Editing a nanobody against a MaoC family dehydratase

The surface this nanobody covers on its target, a MaoC family dehydratase from Alphaproteobacteria, is made mostly of loops and a short helix. Prolines, glycines and small aliphatic side chains fill much of it, with charged residues around the rim. The binder meets it with its three variable loops, CDR1, CDR2 and CDR3, and part of its framework.

Target sequence: MREIAFEEIPGLVGQEICLSDWLEVDQAMIDRFAAATGDHQWIHVDVPRATAEIGGTIAHGYLTLSLIPRLAESRWRLRGEGRRINYGLDRLRFITPVPSGGRVRLRQTLAAVEPSGEGLRLAIDSVMELDGAARPAFAARNILLIFPG

Starting nanobody: EVQLLESGGGLVQAGDSLRLSCAASGRTSSVFRMGWFRQAPGKEREFVAAITIRGGSTYYADSVKGRFTISRDNAKNTVYLQMNSLKPEDTAIYYCAAFSFPDDDGPPFLLFRTYWGQGTQVTVSS

Predicted structure:
């Protein structure tokens, strides 16, 4: 866990701010995401069919994206009572399907920082690495708004 | 670039047990799942069981649940299928399968790469 002071953030541009531990994306996680979102397509939840036809069930792409806050928070957070707001994405590309039982980890680099009212607008390059794959699960540029406490 | 070698098939009587083995070799670091399929004469190949390499989670077809157990020995890159309470309906060629991520930077793939063994015959007499 790395605590970052609001004042330190501009000095971190260009640095890797997160490399998480590996996290397994298991079938139980996928099934819960399917239940929460209503996306029960057979490629995510029908293990026998998906294994026979495509080599196994795969996580929803949006499930893998949704893991960013959990994995980032395991490595860094804003010191104090400041607020973080997921503001959006400049880009996102899903590259390699994450199979049930696959392991992912988050790598983040702070790409840019600019003022945003009383806070800061951070552009963070996020790569969700996939254990054993030549290419990541996805690559994205996340936009966060950070406000001091 | 993954080679699979099955063994353990044979002729047994109904109610007997057999243990199949599948040893994987080659570029196995990208293999994330291994499993067994079977094909009886005149039927399509069907899923039997699978196991994830990292977490060890197992999955079974309904027709074998409770009778068959898949397991793995990661040190030997080998998966096993313990088949108990065998029935004549279990008679088939059993194929080991390995599922891996692609090796190259080609376009996004909808499917993983699948490697198959040559198959081993299991015959269950009544």
């Amino acid at each position: 866990m790395r605590e970052i002071a609001f004042e330190e953030i501009p000095g971190l541009v260009g640095q890797e701010i997160c490399l998480s531990d590996w996290l397994e994306v298991d079938q139980a996680m996928i099934d819960r995401f399917a239940a929460a979102t209503g996306d029960h397509q057979w490629i995510h939840v029908d293990v026998p069919r998906a294994t026979a036809e495509i080599g196994g069930t795969i996580a929803h792409g949006y499930l893998t994206l949704s893991l960013i806050p959990r994995l980032a928070e395991s490595r860094w957070r804003l010191r104090g009572e400041g607020r973080r707001i997921n503001y959006g994405l400049d880009r996102l590309r899903f590259i390699t399907p994450v199979p049930s039982g696959g392991r992912v980890r988050l790598r983040q680099t702070l790409a840019a920082v600019e003022p945003s009212g009383e806070g800061l607008r951070l552009a963070i390059d996020s790569v969700m690495e996939l254990d054993g794959a030549a290419r990541p699960a996805f690559a994205a540029r996340n936009i966060l708004l950070i406000f001091p406490g | 670039e993954v080679q699979l070698l099955e063994s353990g098939g044979g002729l047994v009587q109904a109610g007997d047990s057999l243990r199949l083995s599948c040893a994987a070799s080659g570029r196995t670091s990208s293999v994330f799942r291994m499993g067994w399929f079977r094909q009886a004469p005149g039927k399509e190949r069907e899923f039997v069981a699978a196991i994830t390499i990292r977490g060890g989670s197992t999955y079974y077809a309904d027709s074998v649940k409770g009778r068959f157990t898949i397991s793995r020995d990661n040190a030997k890159n080998t998966v096993y299928l313990q088949m108990n309470s065998l029935k004549p309906e279990d008679t088939a060629i059993y194929y080991c399968a390995a599922f891996s991520f692609p090796d190259d930077d080609g376009p996004p793939f909808l499917l993983f790469r699948t490697y198959w063994g040559q198959g081993t015959q299991v015959t269950v007499s009544s």

Every structure and binding effect described here comes from computation rather than measurement. Residues are numbered sequentially along each chain, not by an antibody scheme. Each variant makes one edit to the parent sequence, meaning the best design so far, and is compared with it.

The first variant changes arginine 54 to histidine in CDR2. The arginine forms a salt bridge with target Asp131 and lies against the like-charged target Arg103. What happens to predicted binding with this edit is that it stays put. His54 still rests on Arg103, and binder Arg33 gains a hydrogen bond to target Ser100. Losing the salt bridge may be offset by relief of the charge repulsion. The parent sequence is unchanged.

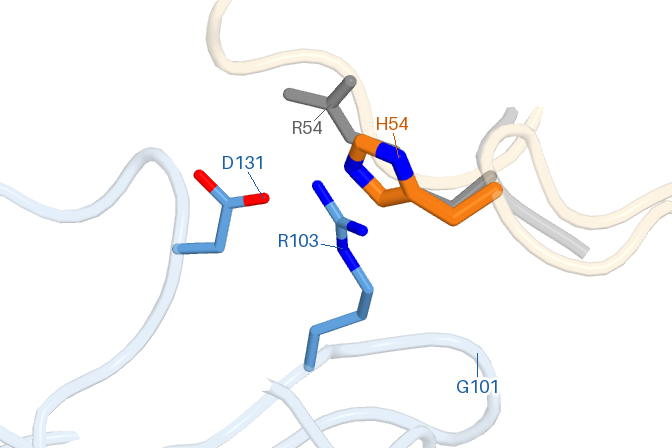
Arginine 54 to histidine near target Gly101, Arg103 and Asp131, with the old side chain gray, the new one orange and target residues blue. Each close-up shows one of several predicted models, with close polar atoms joined by dashes; the text counts only contacts that most of the models share.

In CDR3, a variant takes phenylalanine 112 to methionine. The ring sits against target Gly55, Ile58, Pro97 and Pro99. The likely effect of this edit is that binding gets weaker. Met112 reaches only target Ile54 and Pro97, and binder Phe101 loses target Thr96. A flexible chain probably covers this patch less well than a flat ring, and the edit is dropped.

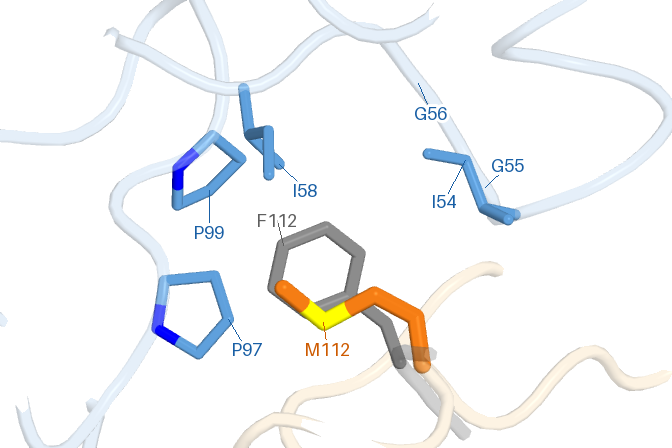
Phenylalanine 112 to methionine among target Ile54, Gly55, Ile58, Pro97 and Pro99.

Also in CDR3, aspartate 105 to glutamate lengthens a side chain that just grazes target Ala134 and Arg135. In the prediction, this appears inconsequential for binding. Glu105 finds no stable partner, and binder Arg54 no longer rests on target Arg103. Position 105 seems too peripheral for the extra length to matter, so the aspartate stays.

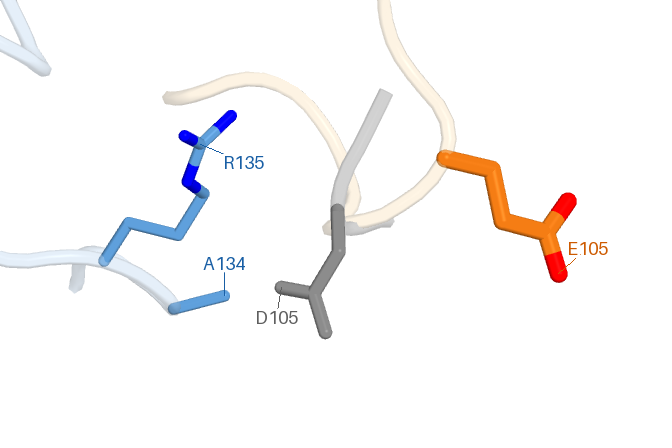
Aspartate 105 to glutamate near target Ala134 and Arg135.

Phenylalanine 112 to asparagine puts a small amide in place of the ring on target Gly55, Ile58, Pro97 and Pro99. When you put this edit into the binder, predicted affinity for the target falls. Asn112 makes no lasting contact, and binder Tyr59, Phe101 and Leu111 lose target Gln27, Thr96 and Ile54, respectively. New contacts, including backbone hydrogen bonding between binder Phe109 and target Ile95, apparently cannot replace the lost nonpolar packing. The parent sequence keeps Phe112.

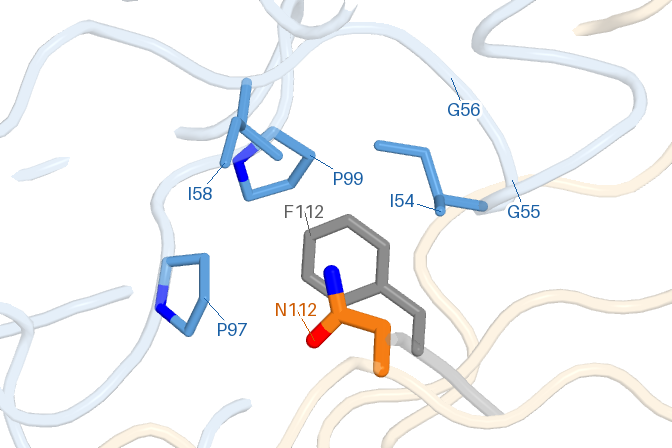
Phenylalanine 112 to asparagine beside target Gly55, Ile58, Pro97 and Pro99.

Another CDR3 variant changes phenylalanine 101 to isoleucine. This ring spans target Thr96, Pro99, Leu130, Gly132 and Ala133. The edit appears, in the model, to impair binding to the target severely. No reliable bound arrangement emerges, so there are no new contacts to interpret. Isoleucine branches close to the backbone, which may suit this loop poorly, and it is not kept.

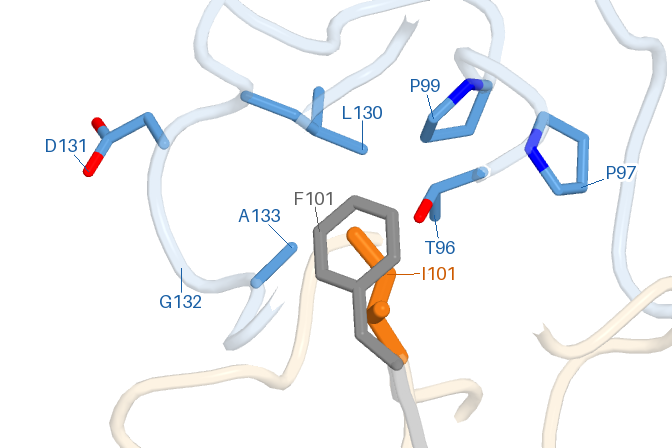
Phenylalanine 101 to isoleucine near target Thr96, Pro99, Leu130, Gly132 and Ala133.

Leucine 111 to lysine alters a CDR3 residue that leans on target Ile54. What happens to computed binding is that it goes up. Lys111 holds that contact, while binder Phe109 settles on target Pro97 and the backbone of binder Phe112 hydrogen-bonds to that of Ile54. Lysine's hydrocarbon stem can pack while its charged tip stays in water, and the gain may come from a better-seated loop. Lys111 joins the parent sequence.

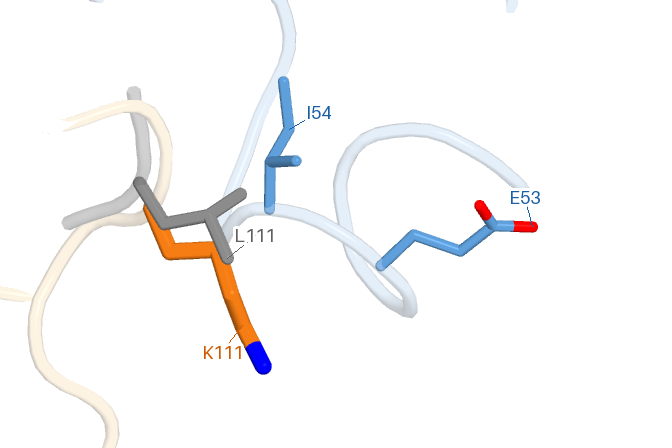
Leucine 111 to lysine beside target Glu53 and Ile54.

Proline 102 to phenylalanine enlarges a CDR3 residue that only brushes target Ala134. The likely effect is that binding gets neither stronger nor weaker. The ring finds no steady contact, and binder Phe109 comes off target Pro97. Added bulk presumably offers little without a surface to cover, and the proline stays.

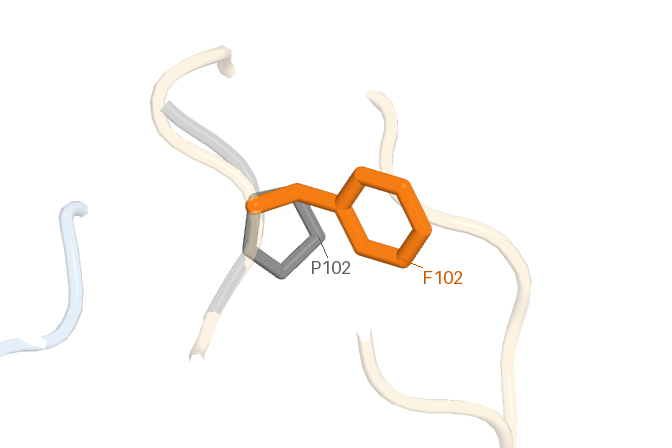
Proline 102 to phenylalanine, with no target residue near enough to draw.

Near the start of CDR3, phenylalanine 99 to leucine replaces a ring resting on target Thr51 and Gly55. This edit appears highly detrimental to predicted binding. Leu99 keeps only Gly55. Binder Arg54 now packs against target Asp131, but binder Phe37, Phe47 and Tyr59 lose target Ala52, Pro48 and Val47, respectively. Phe99 probably helps seat this whole aromatic group against the helix, and it remains in the parent sequence.

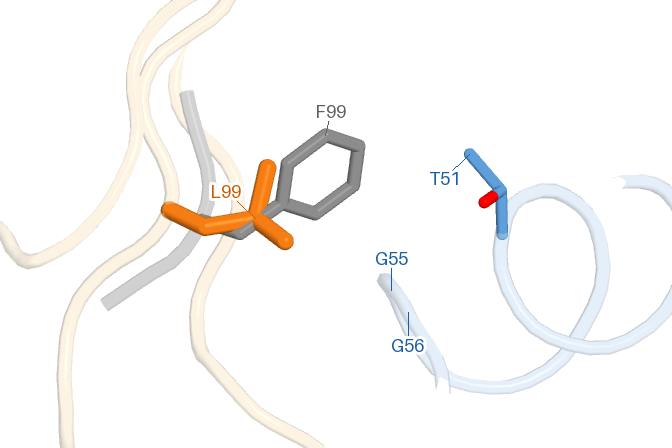
Phenylalanine 99 to leucine against target Thr51, Gly55 and Gly56.

In CDR2, serine 57 to aspartate adds a charge where the serine skims target Glu24. When you put this edit into the binder, modelled affinity rises. Asp57 lies near target Glu24 and Asp26, where like charges should repel, so its own contacts do not explain the result. Hydrogen bonds that appear elsewhere, from binder Arg33 to target Thr51 and from the backbone of binder Gly106 to target Arg135, may contribute. Asp57 is carried forward.

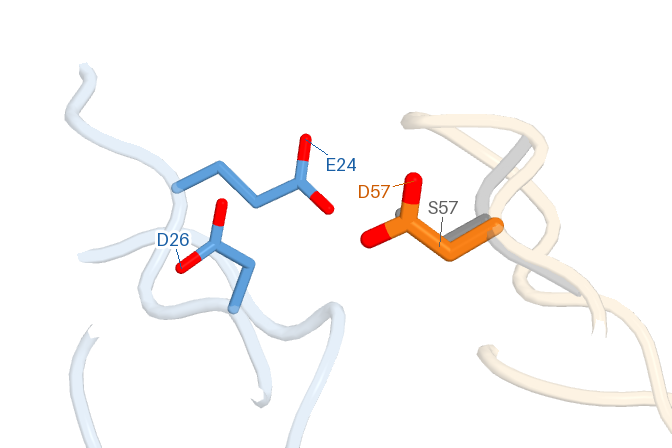
Serine 57 to aspartate near target Glu24 and Asp26.

Aspartate 103 to tyrosine changes a CDR3 residue in marginal contact with target Ala134. The edit appears to impair predicted binding. Tyr103 touches Ala134 just as lightly, and the contacts leave the loss unexplained. The parent sequence retains the aspartate.

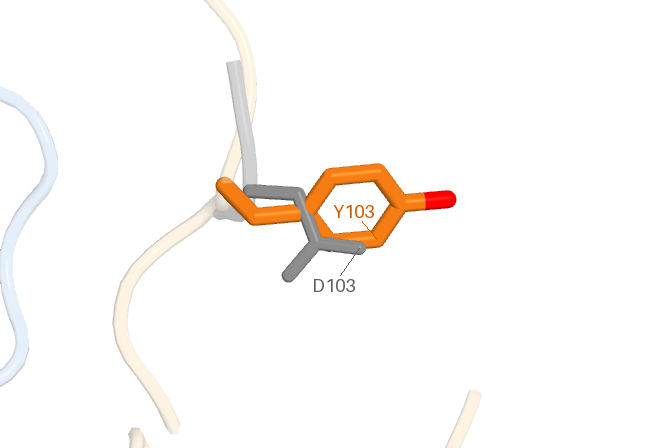
Aspartate 103 to tyrosine, with no target residue close enough to be shown.

Phenylalanine 112 to tyrosine adds a hydroxyl to the ring on target Gly55, Ile58, Pro97 and Pro99, at the residue whose backbone now bonds to target Ile54. What happens to predicted binding is that it goes down. Tyr112 preserves all these contacts and even hydrogen-bonds to the backbone of Pro97. Taking the hydroxyl out of water may cost more than that bond repays. Phe112 stays.

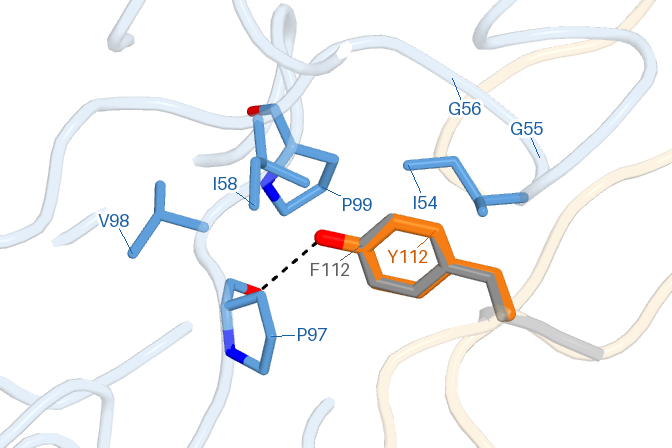
Phenylalanine 112 to tyrosine among target Ile54, Gly55, Ile58, Pro97 and Pro99.

Leucine 110 to isoleucine reshapes a CDR3 side chain that scarcely reaches target Ile54. The likely effect is that binding neither strengthens nor weakens. Ile110 is equally loose against the target, and the hydrogen bond from binder Gly106 to target Arg135 disappears. Neither seems to matter much, and the leucine is retained.

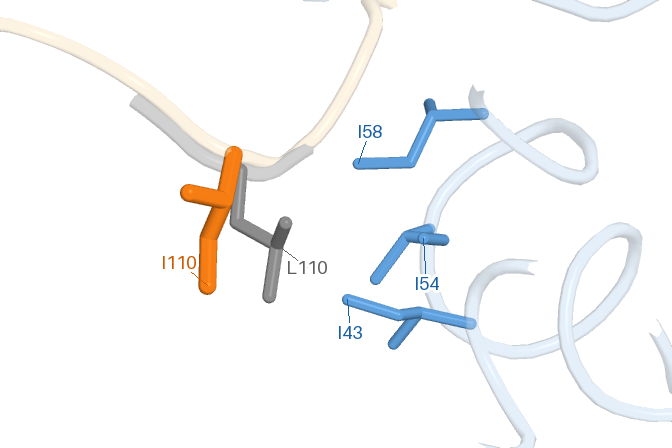
Leucine 110 to isoleucine near target Ile43, Ile54 and Ile58.

In CDR1, arginine 33 to leucine replaces a residue that hydrogen-bonds to target Thr51 and lies on target Gly56. This appears beneficial to binding in the model. Leu33 only lightly touches target Thr51, Gly55 and Gly56, and binder Gly106 loses its bond to target Arg135. With no contact gained, one plausible reason is that the binder no longer has to bury a charge against an uncharged patch. Leu33 enters the parent sequence.

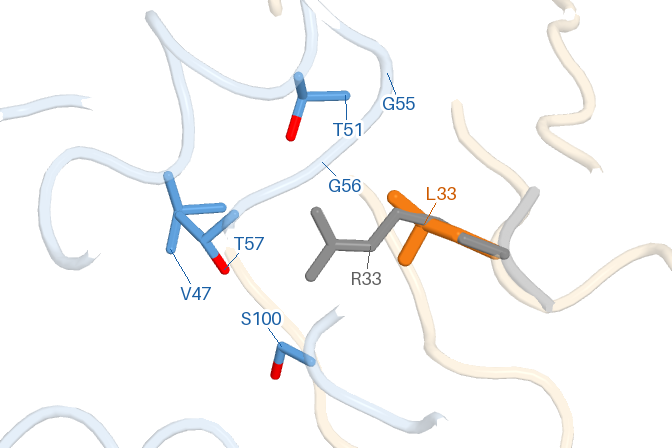
Arginine 33 to leucine near target Thr51, Gly55 and Gly56.

Phenylalanine 101 to tyrosine modifies the ring covering target Thr96, Pro99, Leu130, Gly132 and Ala133. When you put this edit into the binder, computed affinity holds. Tyr101 keeps all of these but Thr96. The site seems to accommodate the hydroxyl without profiting from it, and the parent sequence is unchanged.

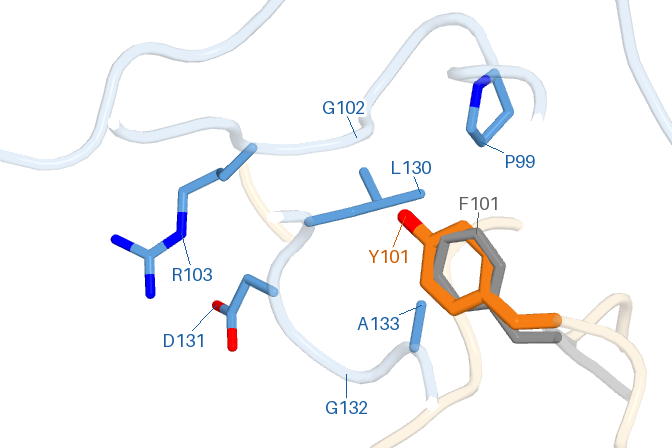
Phenylalanine 101 to tyrosine beside target Pro99, Leu130, Gly132 and Ala133.

In CDR2, glycine 55 to arginine places a long side chain where the binder hardly meets target Glu24. The edit appears to have no real effect on predicted binding. Arg55 lies against target Glu24 and Asp26 and forms salt bridges with them. Such pairs at the rim compete with water and restrain a flexible side chain, which may cancel their benefit. The glycine stays.

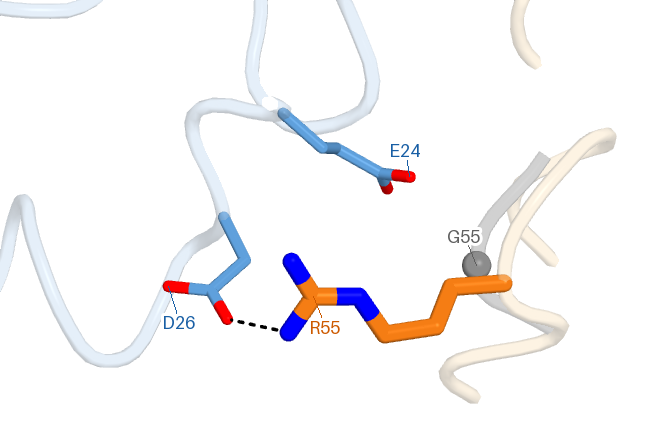
Glycine 55 to arginine beside target Glu24 and Asp26.

Arginine 54 to tyrosine swaps out the residue that pairs with target Asp131 and rests on target Arg103. What happens to modelled binding is that it stays put. Like histidine, Tyr54 keeps the Arg103 contact without the salt bridge, again suggesting that attraction and repulsion roughly balance for the arginine. The edit is not adopted.

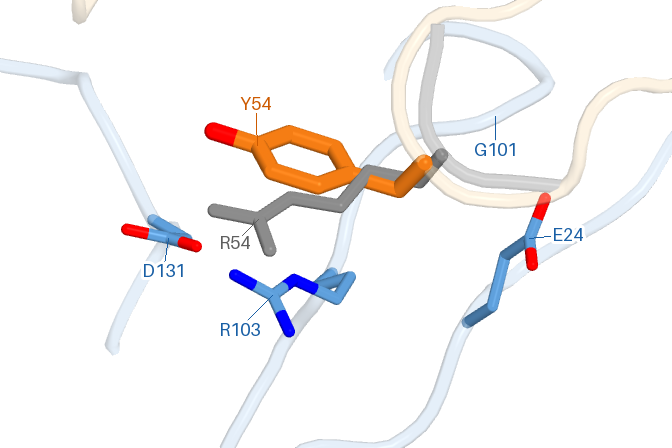
Arginine 54 to tyrosine near target Glu24, Gly101, Arg103 and Asp131.

Phenylalanine 101 to proline removes the aromatic ring from target Thr96, Pro99, Leu130, Gly132 and Ala133. The likely effect is that binding gets stronger. Pro101 keeps Leu130, Gly132 and Ala133, the backbone of binder Pro102 gains a hydrogen bond to that of target Ala134, and binder Asp57 is no longer close to target Glu24. Consecutive prolines may hold CDR3 in a favorable shape. Since tyrosine is tolerated and isoleucine is not, shape probably matters more here than hydrophobicity alone. Pro101 is carried forward.

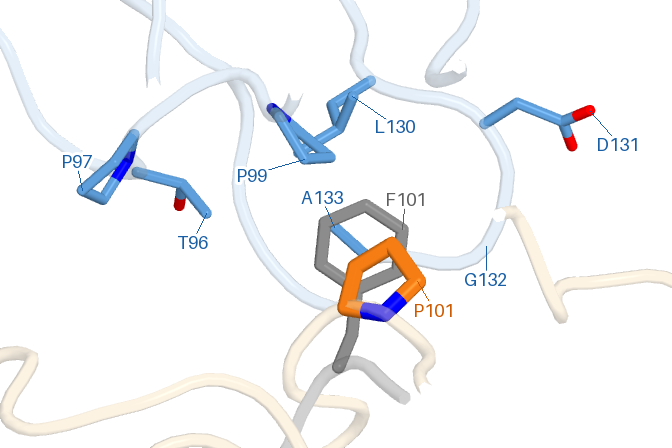
Phenylalanine 101 to proline near target Thr96, Pro99, Leu130, Gly132 and Ala133.

The best design overall combines leucine 111 to lysine, serine 57 to aspartate, arginine 33 to leucine and phenylalanine 101 to proline. It is predicted to bind far better than the starting nanobody, with a confidently modelled interface.

Final nanobody: EVQLLESGGGLVQAGDSLRLSCAASGRTSSVFLMGWFRQAPGKEREFVAAITIRGGDTYYADSVKGRFTISRDNAKNTVYLQMNSLKPEDTAIYYCAAFSPPDDDGPPFLKFRTYWGQGTQVTVSS

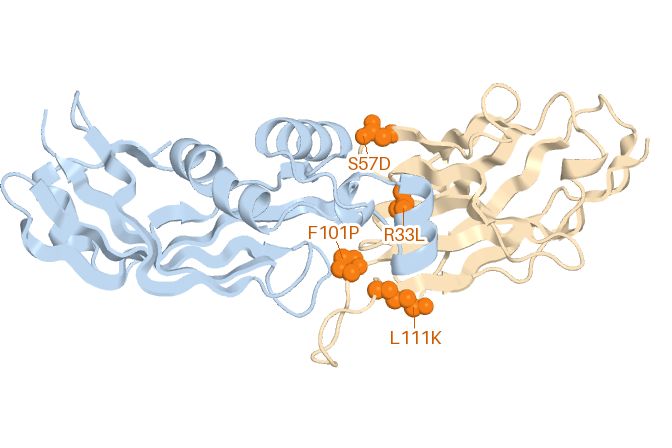
The final complex, with the target pale blue, the binder pale orange and the side chains that differ from the start as orange spheres.

Against this target, the predictions favor an interface carried by aromatic packing. Binder position 99 prefers phenylalanine to leucine on target Thr51 and Gly55, alongside binder Phe37, Phe47 and Tyr59, which cover the helix but are not themselves varied. Position 112 prefers phenylalanine over target Gly55, Ile58, Pro97 and Pro99, where methionine, asparagine and tyrosine all do worse. Position 101 does best with proline against target Leu130, Gly132 and Ala133, and also accepts phenylalanine or tyrosine.

Around that core, the predictions favor leucine over arginine at binder position 33, lysine over leucine at 111 and, for unclear reasons, aspartate over serine at 57. They give little reward for salt bridges from positions 54 and 55, or for the edits tried at 102, 105 and 110. They argue against isoleucine at 101, tyrosine at 103 and, above all, giving up the close-fitting phenylalanines at 99 and 112.